# Fitting a helical minibinder to a BON domain

An isoleucine sits among lysines and arginines on a helix of this target, a greasy side chain in highly charged company. The target is a BON domain-containing protein from Armatimonadota, possibly just one domain of it, and the binder was a three-helix miniprotein of 92 residues.

Target sequence: MAMADPRDIEATKYARREFIKHRLDVTMAEIRVSHGVVYIRGIVRRDPQAHYDNVSNETERVGRLLKQRPEIRDVVVEAKFL

Starting binder: DLDDDIEYFLIIIRFFERQRRRILQLRRRRRRSRRSRRELRMLENQFRNTFEDASDLLDDLRDDVDPSTRRRLNSKFRRAERDYQRLFRRRR

Predicted complex (target, then binder):
Amino acid sequence: MAMADPRDIEATKYARREFIKHRLDVTMAEIRVSHGVVYIRGIVRRDPQAHYDNVSNETERVGRLLKQRPEIRDVVVEAKFL
Amino acid sequence: DLDDDIEYFLIIIRFFERQRRRILQLRRRRRRSRRSRRELRMLENQFRNTFEDASDLLDDLRDDVDPSTRRRLNSKFRRAERDYQRLFRRRR
């Protein structure tokens, strides 16, 4: 197996933190960065303390924020929103 | 800022607890579909990641917070650490 890129490891931590800070409930989701691309899989729910109404729209907003980082090229959302 | 990091740590601890409960629920099921086994593996991986995030963040916070806050965060983390070790130690 290929070793994980340290930049991808750190970017994964950053991406998870941004989702959580934006009150996206990712307890049942996988967030992983591979070759600068953020993949979100599983289930993303609205955190009860969220100030937004639509979980899909907020996920897209966070995706745009993540792409402002030089280590992140793209965000691929394969998650279901509940 | 420091208050944001403290809040984030507390959120991570809540996520850790939710993930733990879900893992235990999935492990108790007698019939396991292929989808359910994939979900369990994914969740166990995310649980490890959540624990590591909490550990790393506490290491960064420990010397920057007042003693009362430090004791509170340490207490929550030690509980999480015991739960983490119990969950994976008993899988054999």

The binder's first two helices lay against the target's basic helix (K13 to K21), the loop after it (R23 to M28) and the start of a strand (A29 and E30). Each trial mutated the best binder so far, the current lead. All structures and outcomes here came from computed models, and none was measured.

## Trial 1: F15S/E44Y/T50A/N74T

F15, on binder helix 1, rested against target I20, D25, V26 and T27. E44 and T50 on helix 2 and N74 on helix 3 had no lasting target contact. The variant was predicted to be a far poorer binder than the starting design, and no reliable pose emerged. Losing the phenyl ring is the obvious suspect, though the four mutations were not separated.

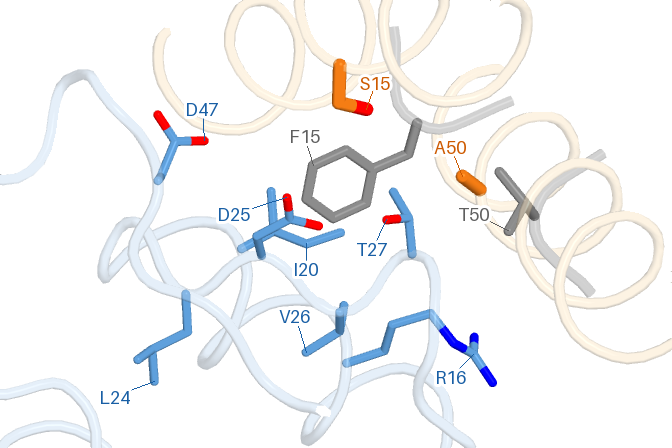
F15S and T50A near target R16, I20 and L24 to T27, with old side chains in gray, new ones in orange and target residues in blue. Each close-up shows one of several predicted models, with close polar atoms joined by dashes; the description keeps to bonds found in a majority of the models.

## Trial 2: Y8A

Y8, on helix 1, leaned on target R17 and I20. Upon Y8A, the complex was predicted to form more readily, and this became the current lead.

The alanine only grazed I20, but binder I11 now reached target R23 and binder L57 settled against R17, while binder D5 lost its salt bridge to R17. Removing the bulky ring may have let neighboring side chains fit more closely.

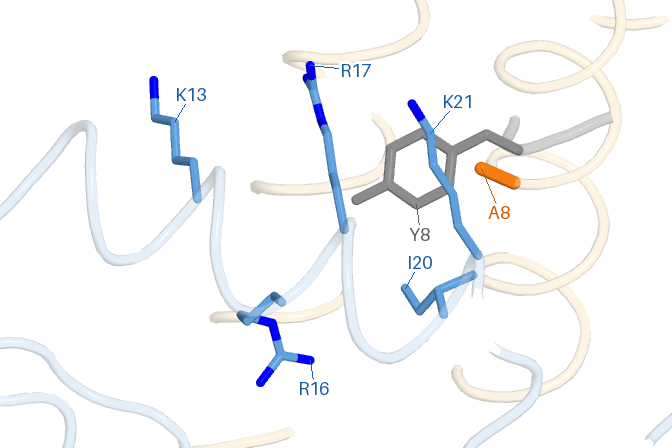
Y8A beside the target helix bearing R16, R17, I20 and K21.

## Trial 3: D5Q

In the current lead, D5 on helix 1 formed a salt bridge with target K21. With glutamine in its place, binding was expected to weaken sharply, and the model found no convincing pose. Glutamine can hydrogen-bond but is neutral, which suggests that negative charge mattered beside this basic helix.

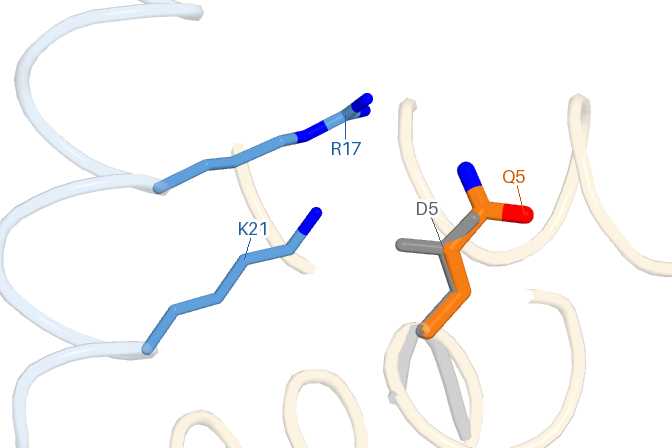
D5Q, laid onto the earlier design's pose, near target R17 and K21.

## Trial 4: M42F

M42, on helix 2, just brushed target M28. With M42F, the modelled binder gripped the target better and took over as the current lead.

The phenylalanine lay against both M28 and A29, although binder R22 lost its contact with M28. A broad, rigid ring probably covered this nonpolar patch more fully than a flexible methionine.

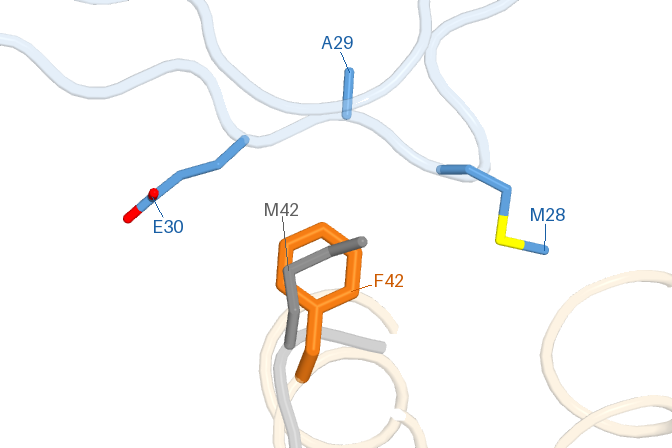
M42F next to target M28, A29 and E30.

## Trial 5: I11K/F15S/Q19T/F42W

I11 touched target I20 and R23, F15 touched I20, D25 and V26, and F42 covered M28 and A29. Q19, on helix 1, lay against target T27 and hydrogen-bonded to its backbone. Introducing these mutations greatly decreased the predicted affinity and left no dependable pose. A lysine near R23, a missing ring or a lost hydrogen bond could each have contributed.

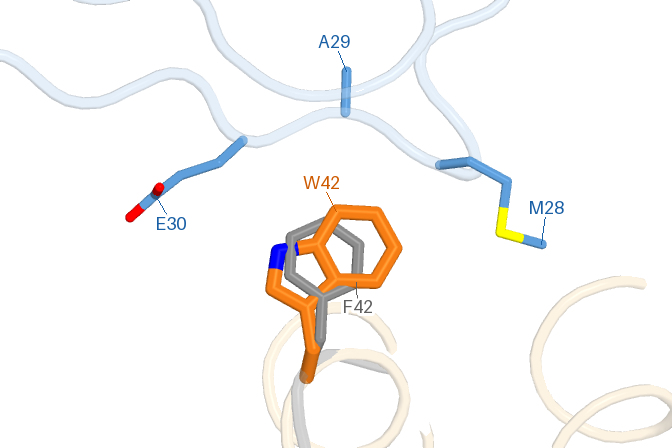
F42W, laid onto the earlier design's pose, beside target M28, A29 and E30.

## Trial 6: R91P

R91, in the binder's C-terminal tail, had no regular partner on the target. The proline variant was predicted to be on par with the current lead and was not kept. Proline made no contact either, and this close to the chain's end it presumably had little helix to disrupt.

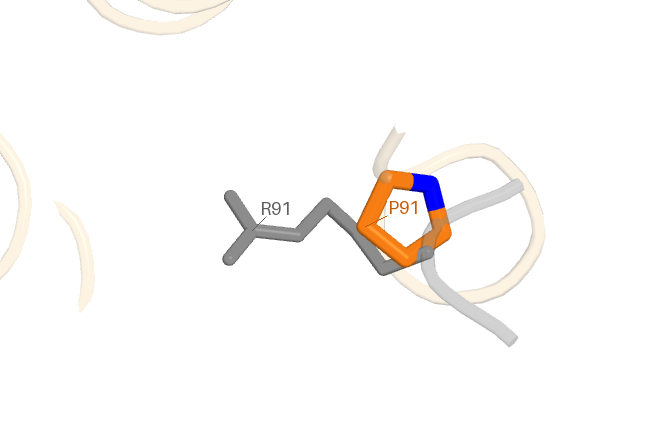
R91P, with no target residue close enough to be drawn.

## Trial 7: F15Q

F15 bridged target I20 on the helix and D25 and V26 in the loop. Upon F15Q, the modelled complex formed less readily.

Glutamine touched V26 and T27 but let go of I20 and D25. New contacts from binder F42 to target E30 and from binder Q46 to target A29 did not compensate. A polar amide was probably a poor substitute for a ring against I20.

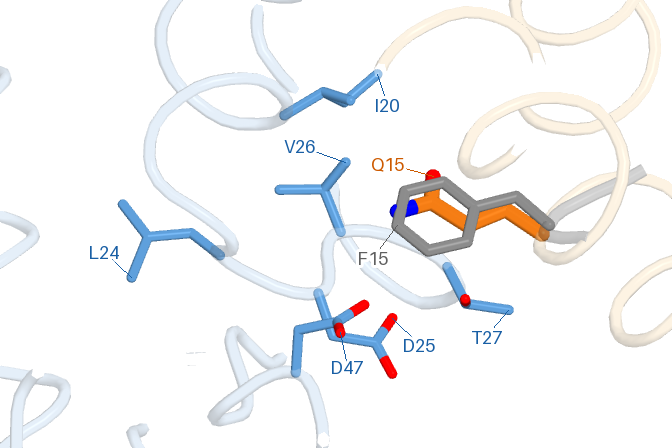
F15Q among target I20, L24, D25, V26 and T27.

## Trial 8: D53W

D53, on helix 2, lay against target R16 and formed a salt bridge with it. With tryptophan introduced, binding was predicted to weaken greatly.

The indole touched R16 and I20, but the charge pair was gone. Binder N49 lost target R16, binder I11 lost R23, and binder D5 switched from K21 to R17. Other new contacts, including a salt bridge from binder E7 to R23, did not rescue it. Both the lost charge and the added bulk may have hurt.

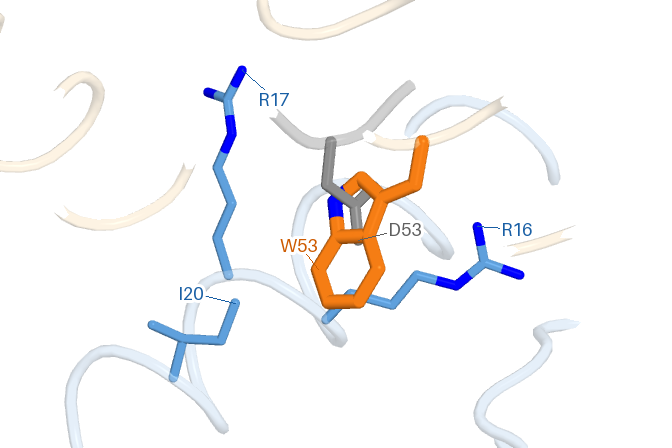
D53W facing target R16, R17 and I20.

## Trial 9: D5M/R14T/F15K/F42Y

On helix 1, D5 paired with target K21 and R14 with target D47. F15 sat on I20, D25 and V26, and F42 on M28 and A29. With these mutations, the binder was predicted to grip far worse, and its position was uncertain. Blame cannot be assigned, but the set altered D5 and F15, where single substitutions had already been costly.

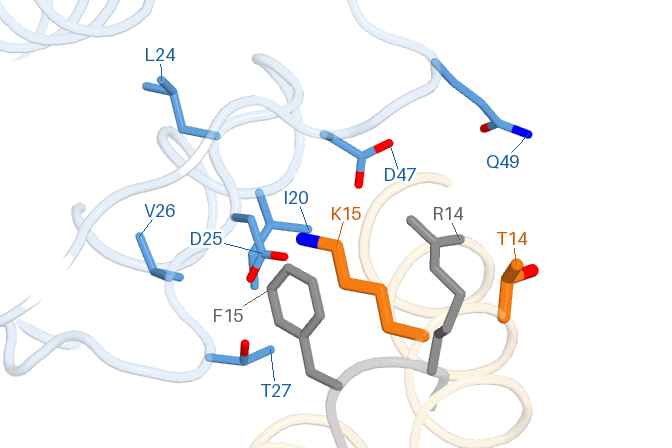
F15K and R14T near target I20, D25, V26, D47 and Q49.

## Trial 10: L57I

L57, on helix 2, rested on target R17. Introducing isoleucine decreased the computed affinity.

I57 still touched R17, and the binder even gained contacts with target T27, M28 and E30, so the contacts do not explain the loss. Isoleucine branches closer to the backbone, which may have suited the helix or the fit less well.

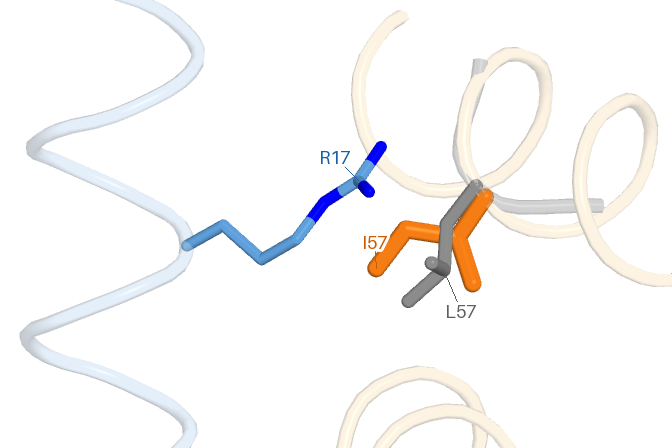
L57I against target R17.

## Trial 11: R14Y/F15V/L43F/D56E

R14 paired with target D47, and F15 covered I20, D25 and V26. On helix 2, L43 touched target M28, and D56 lay against K13 in a salt bridge. This variant was predicted to be a much poorer binder than the current lead, with no trustworthy pose. Valine may have been too small to replace F15, but any of the other mutations could share the responsibility.

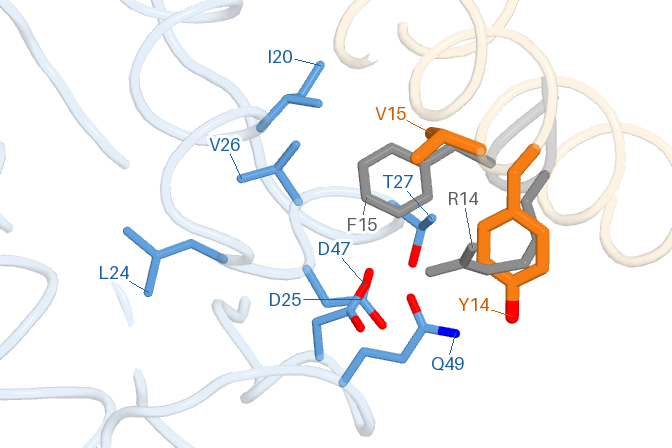
F15V and R14Y near target I20, D25, V26, D47 and Q49.

## Trial 12: F42V

F42 lay across target M28 and A29. Upon F42V, the complex was expected to form less readily.

Valine made no sustained target contact. Binder R22 returned to M28, and binder D53 lay less closely against target R16. As with methionine earlier, being nonpolar was apparently not enough, and the position seemed to need the ring's reach and breadth.

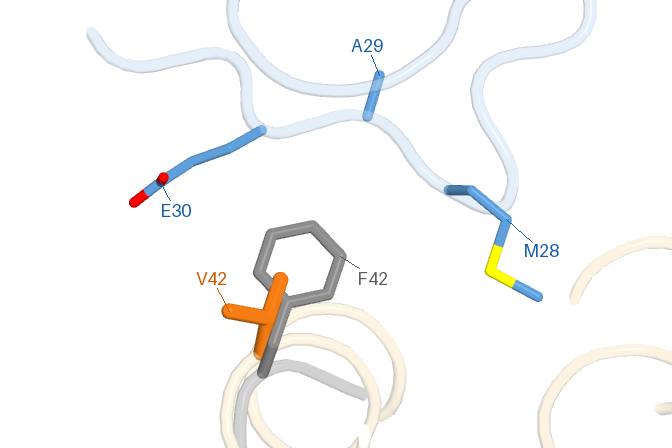
F42V opposite target M28, A29 and E30.

## Trial 13: F15G

F15 again started out against target I20, D25 and V26. With glycine there, binding was predicted to weaken severely.

Only a glancing contact with T27 remained. Glycine offers no side chain and also tends to destabilize helices, which may be why it fared even worse than glutamine.

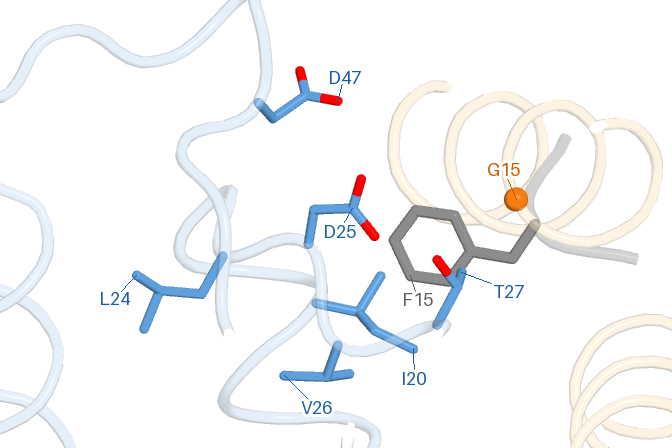
F15G near target I20, L24, D25, V26 and T27.

## Trial 14: D56Q

D56 lay against target K13 and paired with its charge. With D56Q, the modelled binder gripped the target far worse.

Glutamine only skimmed K13 and R17, and binder D53 lay less closely against R16, though binder F42 gained target E30. As at position 5, a neutral amide apparently could not replace an acid facing a lysine.

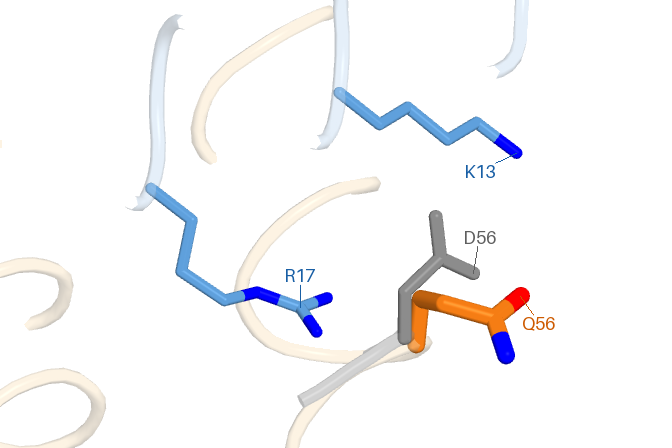
D56Q near target K13 and R17.

## Trial 15: L57N

L57 provided a nonpolar surface for target R17. Introducing asparagine decreased the predicted affinity.

N57 hydrogen-bonded to R17, and binder F42 and Q46 gained contacts with target E30 and A29, respectively. An exposed hydrogen bond competes with water, so it may have been worth less than leucine's packing. Like isoleucine, asparagine also favors helices less than leucine does.

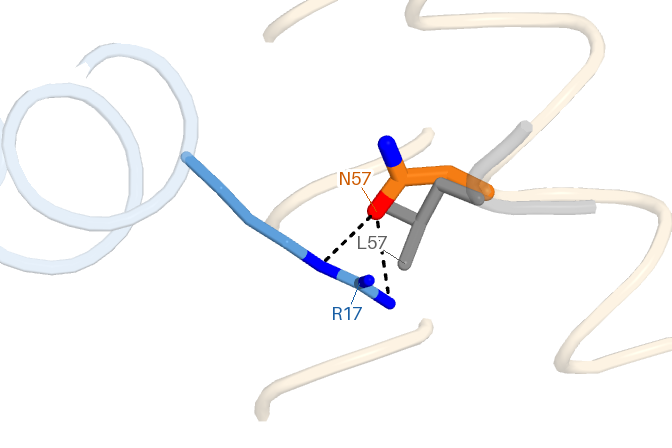
L57N beside target R17.

## Trial 16: R14N

R14 formed a salt bridge with D47, in a target loop. The asparagine variant was predicted to bind about as well as the current lead, which stayed in place.

N14 had no stable target contact. Meanwhile, binder E7 paired with target R23, binder R18 touched T27 and binder F42 reached E30. Either the D47 bridge contributed little or these gains offset it.

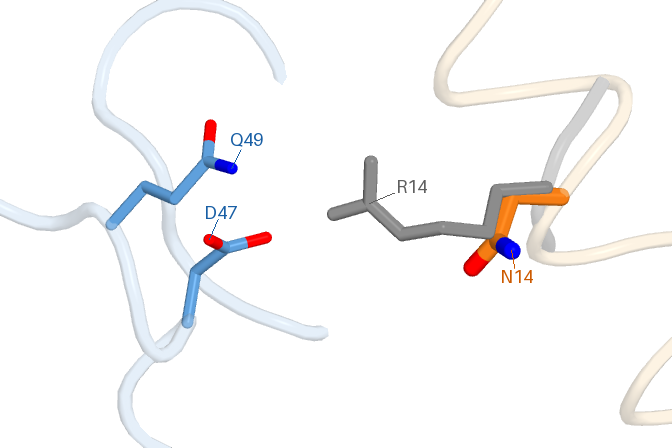
R14N near target D47 and Q49.

## Trial 17: E7S/F15W/D56N/D60N

E7, on helix 1, lightly touched target R23 and Q49, and F15 sat on I20, D25 and V26. D56 and D60, on helix 2, formed salt bridges with target K13 and R17. Upon these mutations, the complex was predicted to form far less readily, and no credible pose was found. Removing three acids near a basic surface is a plausible cause, so tryptophan at position 15 cannot be judged from this trial.

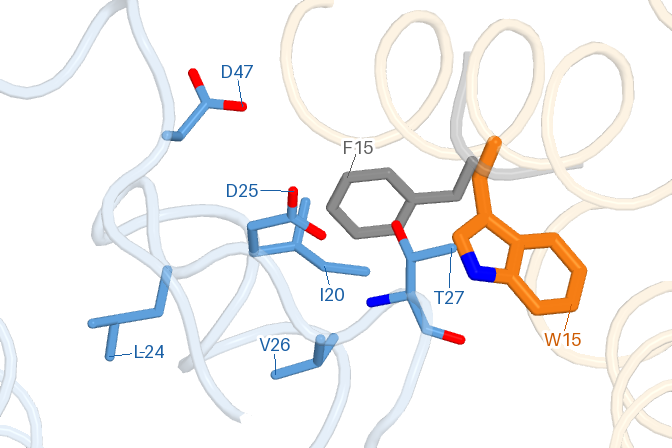
F15W, laid onto the earlier design's pose, among target I20, L24, D25, V26 and T27.

## Trial 18: E7N/R22L/N45R/D60E

E7 grazed target R23 and Q49, and D60 paired with target R17. Binder R22 on helix 1 and N45 on helix 2 had no persistent contact. With all four mutations introduced, binding was predicted to improve, making this the current lead.

E60 kept the salt bridge to R17. Binder N7, L22 and R45 lightly touched target R23, M28 and E30, respectively. Binder R18 also gained target T27, F42 gained E30 and Q46 gained A29. Small improvements may have added up, but no single mutation can take the credit.

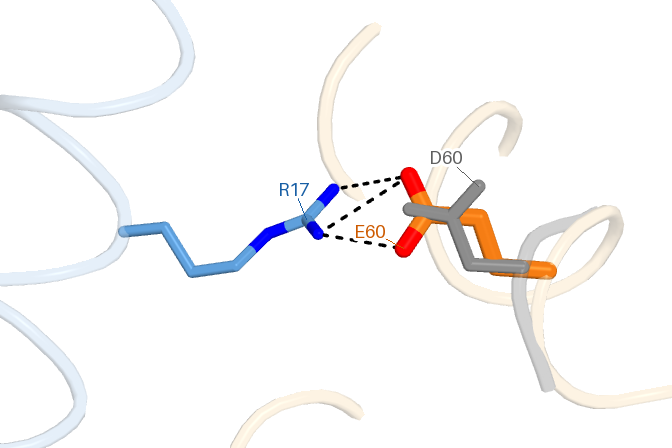
D60E next to target R17.

## Trial 19: R18T

R18, on helix 1, paired with target D25 and touched T27, but also sat near the like charge of the target's R45. With R18T, the binder was predicted to grip about the same, and the mutation was not carried forward.

Threonine kept only the T27 contact. Losing an attraction and a repulsion together may have roughly cancelled out.

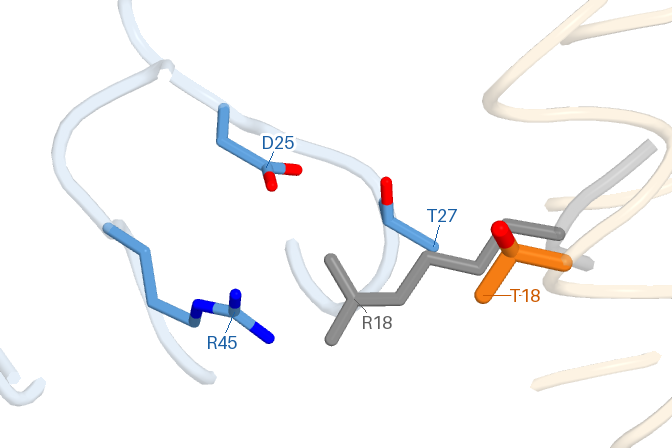
R18T near target D25, T27 and R45.

## What this target wants from a binder

The best design came from trial 18 and carried E7N/Y8A/R22L/M42F/N45R/D60E. It had a confidently modelled interface and was predicted to bind far better than the starting design.

Final binder: DLDDDINAFLIIIRFFERQRRLILQLRRRRRRSRRSRRELRFLERQFRNTFEDASDLLDELRDDVDPSTRRRLNSKFRRAERDYQRLFRRRR

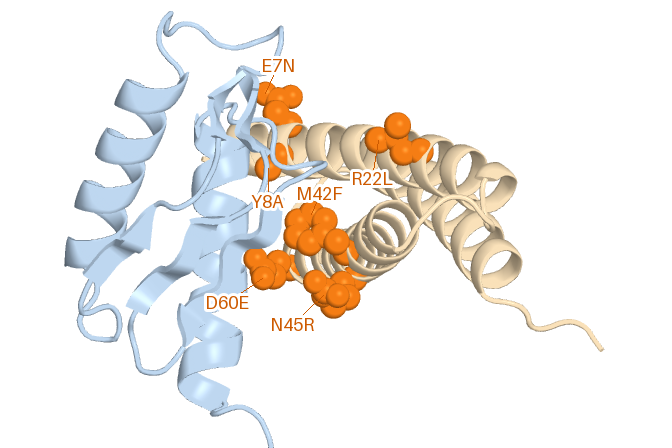
The final complex, with the target in pale blue, the binder in pale orange and side chains that differ from the start as orange spheres.

The predictions favored acids facing the target's basic helix: binder D5 opposite K21, D53 opposite R16 and D56 opposite K13. Replacing any one with an uncharged residue was very costly. An acid at binder position 60 paired with R17 too, though it was never tested alone.

They also favored phenylalanine at two binder positions, with F15 over target I20, D25 and V26, and F42 over M28, A29 and E30. Leucine was preferred at position 57 against target R17, and alanine over tyrosine at position 8. In supporting roles not tested individually, binder I11 and I12 touched target I20, L43 touched M28, and Q19 hydrogen-bonded to the backbone of T27.

The changes to avoid, by these predictions, were neutralizing the acids at 5, 53 and 56, shrinking either phenylalanine, and putting isoleucine or asparagine at 57. Binder positions 14, 18 and 91 each tolerated a substitution, so not every salt bridge was essential. The ones that appeared to matter most faced the target's basic helix.